# Minibinder variants against a Shewanella TraR/DksA protein

The target is a TraR/DksA C4-type zinc finger protein from Shewanella.

Target sequence: MVDQHINLQLAHIGMQLRSEIAILLTQQNMPLNDVDQLNGQDLSTLIDFLSLHKLTDEPVFERLMRLDAAICQLELGLYGLCSDCESEIEQSRLQSDPTEQRCEDCAKRHSQEHRQELRLNY

Starting binder sequence: SREAQRAENRRLFNSVVPRAVWYMRIDFDSHPNRDILYLTLKMFGELARKIREEDPELFEELRDELRRSLAGDEFRALDAQVDQ

The predicted pose of the binder on its target:
Amino acid sequence: MVDQHINLQLAHIGMQLRSEIAILLTQQNMPLNDVDQLNGQDLSTLIDFLSLHKLTDEPVFERLMRLDAAICQLELGLYGLCSDCESEIEQSRLQSDPTEQRCEDCAKRHSQEHRQELRLNY
Amino acid sequence: SREAQRAENRRLFNSVVPRAVWYMRIDFDSHPNRDILYLTLKMFGELARKIREEDPELFEELRDELRRSLAGDEFRALDAQVDQ
Repeated sequence: MVDQHINLQLAHIGMQLRSEIAILLTQQNMPLNDVDQLNGQDLSTLIDFLSLHKLTDEPVFERLMRLDAAICQLELGLYGLCSDCESEIEQSRLQSDPTEQRCEDCAKRHSQEHRQELRLNY
Repeated sequence: SREAQRAENRRLFNSVVPRAVWYMRIDFDSHPNRDILYLTLKMFGELARKIREEDPELFEELRDELRRSLAGDEFRALDAQVDQ
């Protein structure tokens, strides 16, 4: 029952992201036929396509990768566990974002490390 | 049954490995999305350890398949995760 609810939430997010990708690719002047062919592809193929076209800085790219990771976690029976410390991710975080990969503490630590890294390099 | 579990473990393995390989091949220079590669590698390691514990014969079969199908550095990166 819980797994079915999560699968529906992830599927809904997947449909939303595919729509956003179609808009993004149209803005990149991608031929409509090429955009339509992507609608039938799995998430890994979509991620690879965006990477090959150098769209990895787009917000939708990160959201796709988080979605793919969440689906993989669900398949492995690992959904809801923090990827860094293996503690349970807070229910409120998963309710806000079903693709959340980190508990609050690990997410804060990760954000601080990335902020420092960006300052040092760019 | 043992046959059903073996088939399921092979299915899960074949789901995770292509994801990890694709993420290893994406050029993530200063890109914050490199986290997804590390998360996927960790998920691979957890699955591989589970399979090794439950079905060592299947684990070695799958490991040999990886060694034959991947570039050496890709194989070593995945293999290193098994004992993390």

All structures and outcomes here are computed predictions, with no experimental check behind them.

## Round 1: M43->L

Swapping M43->L in the starting binder leaves predicted affinity about the same. On helix 2, methionine rests against target C72, Q73 and L76. Leucine keeps these contacts and adds L78, suggesting that either hydrophobic side chain fits. The starting sequence remains the working design.

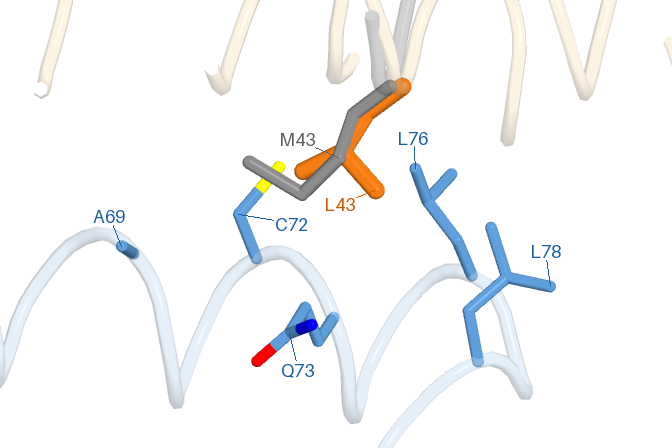
M43->L, with the old side chain gray, the new one orange, and target A69, C72, Q73, L76 and L78 blue. In every panel, a dashed line is a polar contact in that particular model; only those that persist from model to model count as bonds in the text.

## Round 2: R19->N

Predicted affinity is lower with R19->N. From helix 1, arginine forms salt bridges with target D68 and E75 and lies against C72. The variant cannot be placed reliably, but short, neutral asparagine is unlikely to replace those charge pairs. R19 stays.

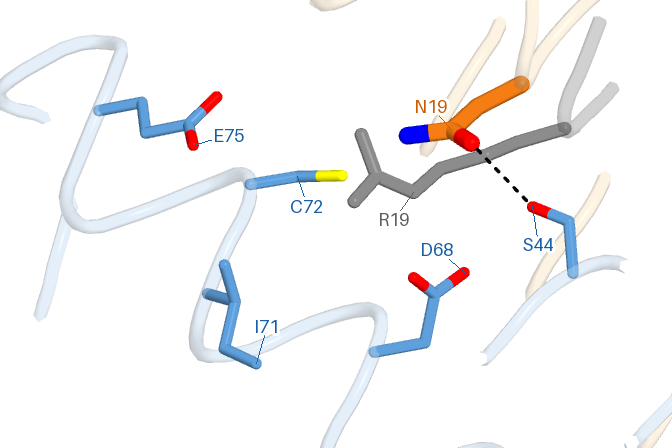
R19->N beside target D68, C72 and E75.

## Round 3: L12->F

L12->F lowers predicted affinity and is set aside. The helix 1 leucine sits against target E75 and L76. Phenylalanine's position is uncertain, though its larger, rigid ring may fit this spot poorly.

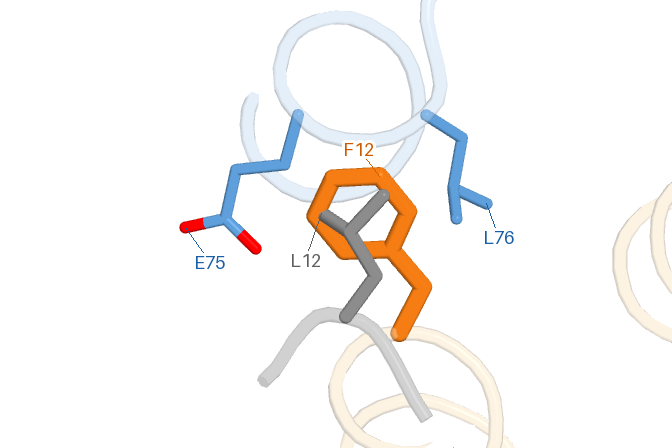
L12->F with target E75 and L76.

## Round 4: L39->K and E46->D

Together, L39->K and E46->D give lower predicted affinity. On helix 2, L39 contacts target S83 and Q101, while E46 lies near the similarly charged target E86. Lysine puts a charge at a packing position, and aspartate retains the negative charge. The resulting arrangement is unclear and neither swap is isolated. Both are dropped.

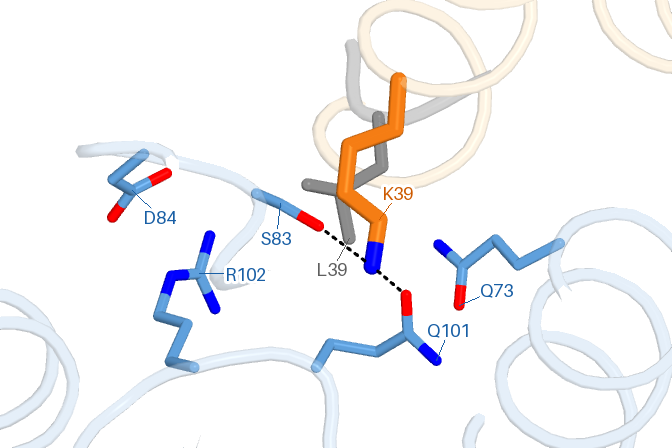
L39->K among target S83, D84, Q101 and R102.

## Round 5: R19->G

With R19->G, predicted affinity is lower, so arginine is retained. No dependable placement emerges, but glycine has no side chain to pair with target D68 and E75. As with asparagine, the likely cost is the loss of a long, positive residue.

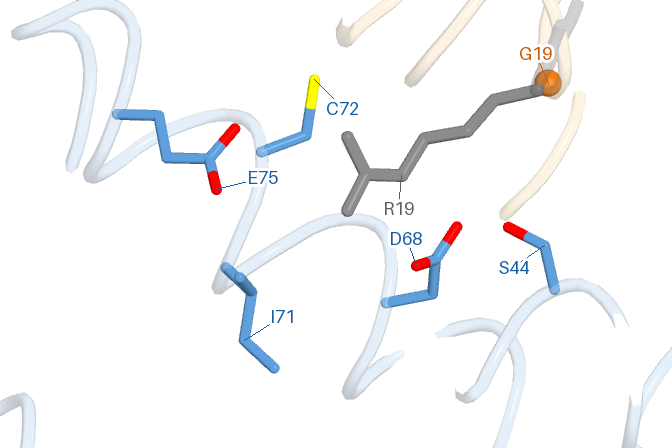
R19->G laid onto the earlier design's pose, near target D68, C72 and E75.

## Round 6: F28->D and S30->T

The pair F28->D and S30->T lowers predicted affinity and is not kept. In the loop between binder helices 1 and 2, F28 touches target F61 and M65, while S30 has no lasting partner. The new contacts are unresolved, and the loss cannot be assigned to either swap.

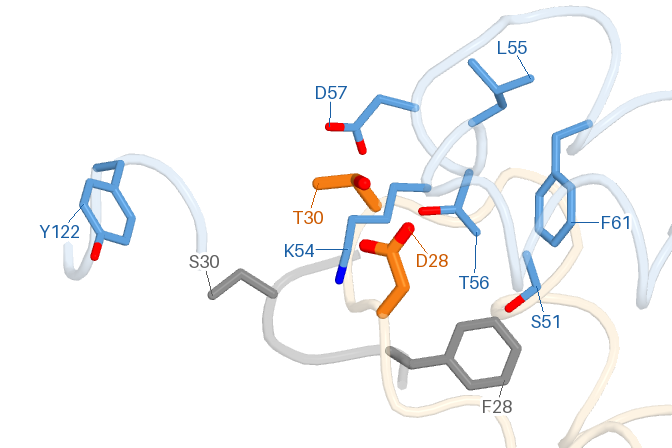
F28->D and S30->T laid onto the earlier design's pose, near target T56, D57 and F61.

## Round 7: K42->Y

Predicted affinity is essentially unchanged by K42->Y. The helix 2 lysine touches target S83 and forms a salt bridge with E86, whereas tyrosine simply leans on E86. That charge pair appears replaceable, but the working design keeps K42.

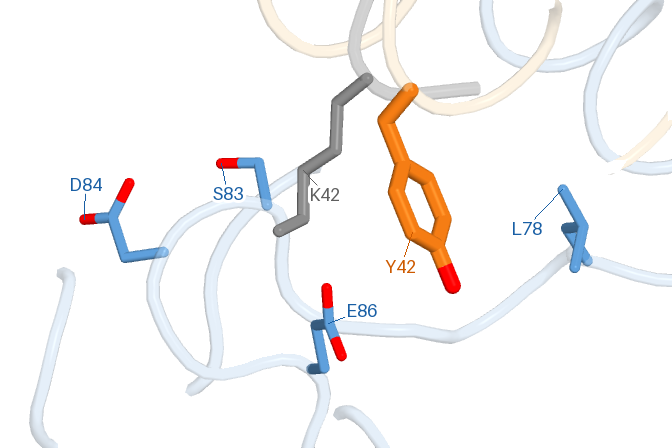
K42->Y with target L78, S83, D84 and E86.

## Round 8: Y23->T

Y23->T brings lower predicted affinity. Tyrosine extends from helix 1 to target I47 and M65 and hydrogen bonds to D68. Although the variant's geometry is uncertain, threonine is probably too short to supply both the packing and the bond. Y23 remains.

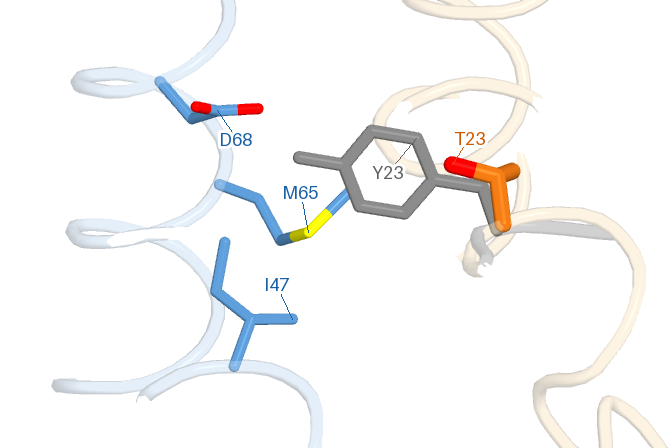
Y23->T facing target I47, M65 and D68.

## Round 9: H31->E

Predicted affinity is higher with H31->E, which enters the working design. At the start of helix 2, histidine contacts target T56 and D57 and hydrogen bonds to the T56 backbone. Glutamate instead bonds to target H110, a suitable donor for its carboxylate. Binder P32 also gains contact with target E62, while binder N33 loses target M65, so the benefit may reflect a wider local adjustment.

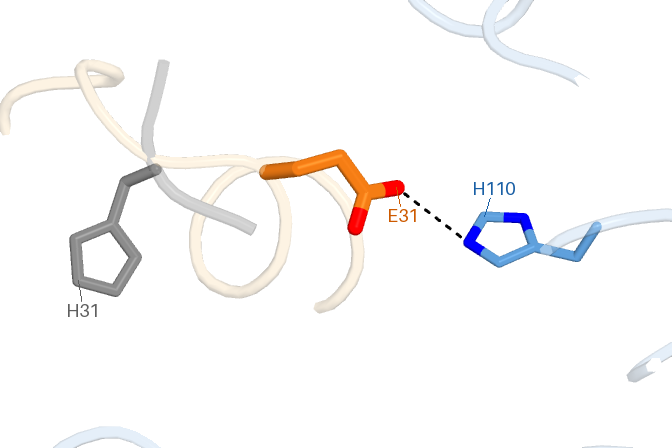
H31->E and target H110, with the old binder laid onto the new pose.

## Round 10: M24->F and D73->L

Combining M24->F with D73->L makes predicted affinity far lower, and both are discarded. Neither binder M24, on helix 1, nor D73, on helix 4, touches the target consistently, and the variant has no reliable placement. The contacts do not explain this loss.

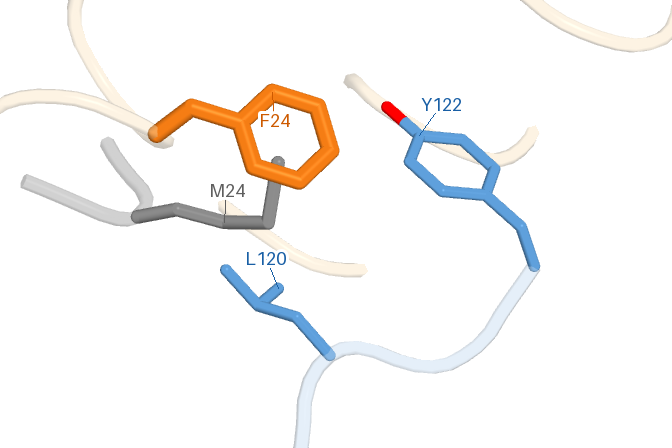
M24->F with target L120 and Y122.

## Round 11: E31->L

Predicted affinity is far lower after E31->L. Leucine cannot make glutamate's hydrogen bond to target H110, and where it settles is unclear. Since histidine and glutamate both fare better, this position seems to favor a polar side chain. E31 stays.

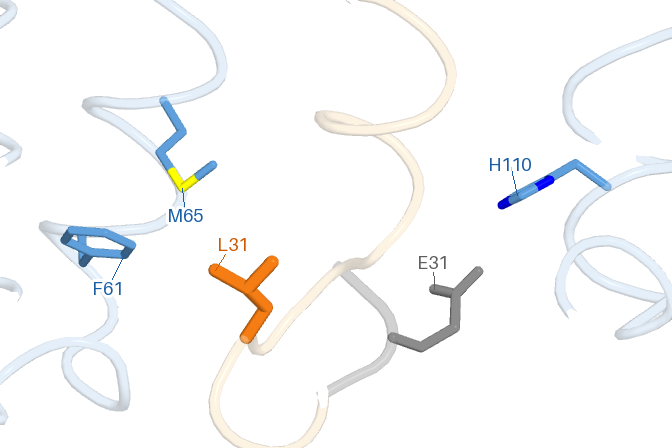
E31->L laid onto the earlier design's pose, with target F61, M65 and H110.

## Round 12: Q84->R

Q84->R leaves predicted affinity about level and is not adopted. Neither residue holds a target contact at the binder's C-terminus. The bond from binder E31 to target H110 disappears, suggesting that it alone does not account for glutamate's advantage.

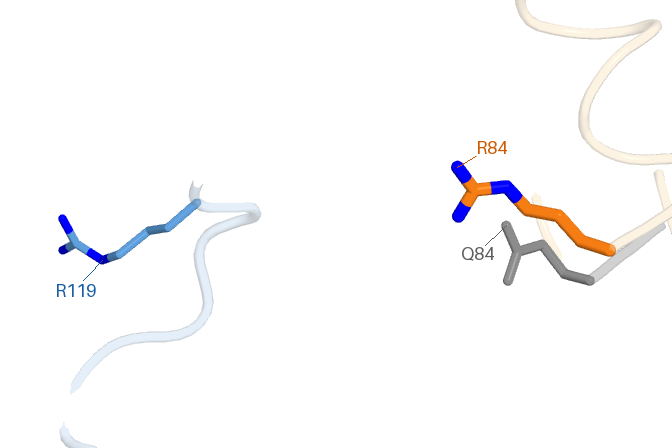
Q84->R with target R119.

## Round 13: D73->F

D73->F yields far lower predicted affinity, so aspartate remains. Binder D73 has no persistent target contact and the variant's placement is uncertain, leaving the result unexplained by contacts. Both variants with a hydrophobic residue here fare badly, perhaps because aspartate supports the binder's own fold.

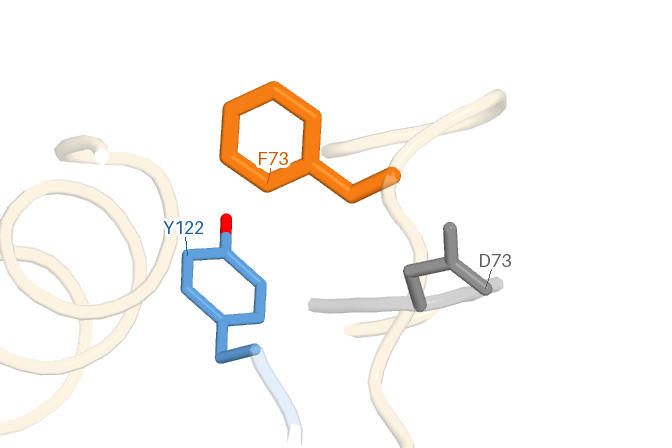
D73->F laid onto the earlier design's pose, with target Y122.

## Round 14: W22->R

With W22->R, predicted affinity is far higher, and the swap is carried forward. In the working design, the helix 1 tryptophan lies against target S44. Arginine keeps that contact, reaches target I47 and forms a salt bridge with D48. Binder M43 also gains target L78. A long side chain that combines packing with a complementary charge probably explains the gain.

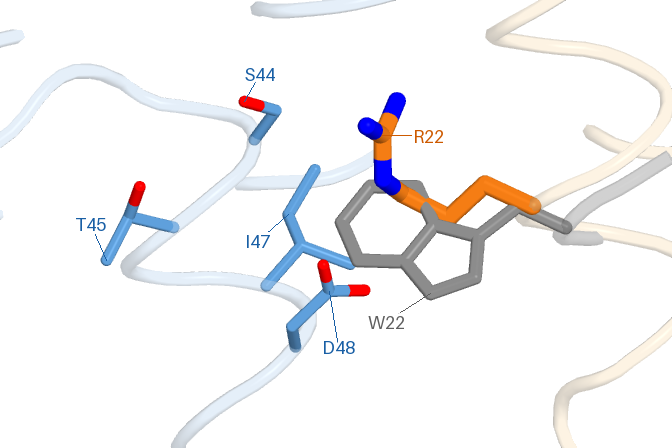
W22->R beside target S44, T45, I47 and D48.

## Round 15: R22->K

R22->K lowers predicted affinity. Lysine preserves the contacts with target S44, I47 and D48 and adds a hydrogen bond to S44, but binder M43 loses target L78. Positive charge alone seems insufficient, and arginine's broader, flat tip may seat the binder better. R22 is retained.

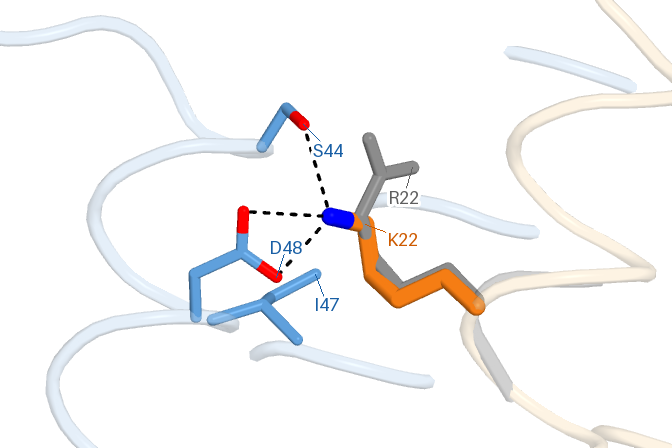
R22->K beside target S44, I47 and D48.

## Round 16: R25->M

Predicted affinity is lower for R25->M, and R25 stays. Neither side chain engages the target steadily from this helix 1 position. Binder V16 loses contact with target C72, which points to a possible indirect effect.

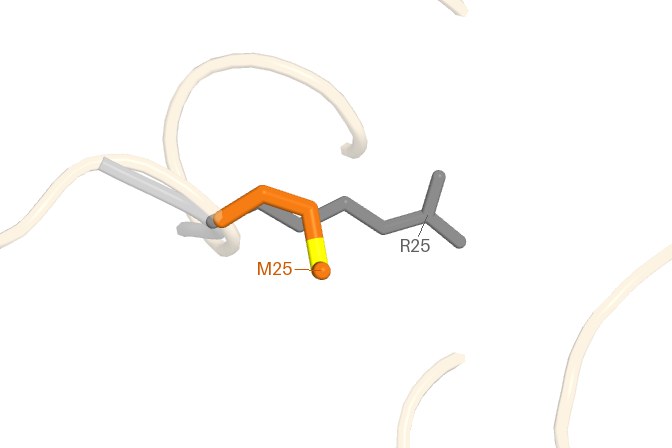
R25->M, with no target residue close enough to be drawn.

## Round 17: F28->D and L39->I

F28->D with L39->I gives higher predicted affinity, and both join the working design. Position 28 trades packing against target F61 and M65 for contact and a hydrogen bond with T56. Isoleucine keeps leucine's contacts with target S83 and Q101.

Elsewhere, binder I26 meets target M65, binder Y38 hydrogen bonds to target D84, and binder M43 reaches target A69, while binder N33 loses its bond to the target T56 backbone. I26 may partly replace the missing ring. Neither swap earns sole credit, and F28->D is also part of the losing pair in round 6, so its partner or the surrounding sequence appears to matter.

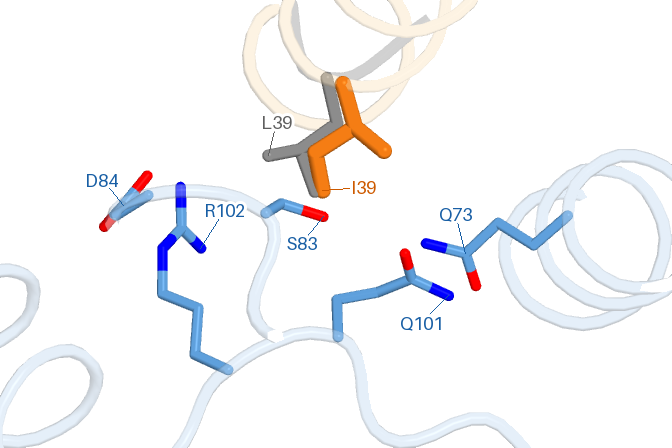
L39->I among target S83, D84, Q101 and R102.

## The design with W22->R, F28->D, H31->E and L39->I

The best design overall carries these four swaps. Its predicted affinity is far higher than that of the start, and its interface is modelled with confidence.

Final binder sequence: SREAQRAENRRLFNSVVPRAVRYMRIDDDSEPNRDILYITLKMFGELARKIREEDPELFEELRDELRRSLAGDEFRALDAQVDQ

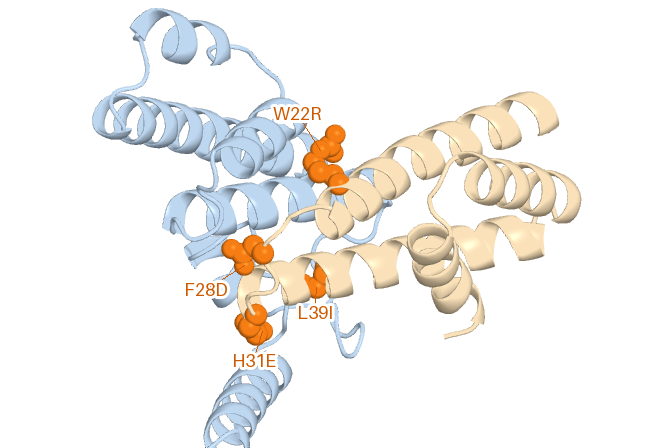
The whole final complex, with the target pale blue, the binder pale orange and side chains that differ from the start as orange spheres.

## What the target wants from a binder

On binder helix 1, the predictions favor arginines facing the target's acidic residues: R19 at D68 and E75, and R22 at D48. Binder Y23 offers a ring to target M65 and a hydroxyl to D68. Aliphatic binder residues L12, V16, M43 and L47 gather around target L76, and leucine serves about as well at position 43.

Around the start of helix 2, the favored design is polar, with binder E31 at target H110 and binder D35 at target R102. Binder D28, bonded to target T56, and I39, against target S83 and Q101, are supported only as a pair. Position 42 accepts lysine or tyrosine.

The predictions argue against short side chains at binder positions 19 and 23, phenylalanine at 12, tryptophan or lysine at 22, and leucine at 31. They also disfavor hydrophobic replacements for binder R25 and D73, even though neither holds a lasting contact with the target.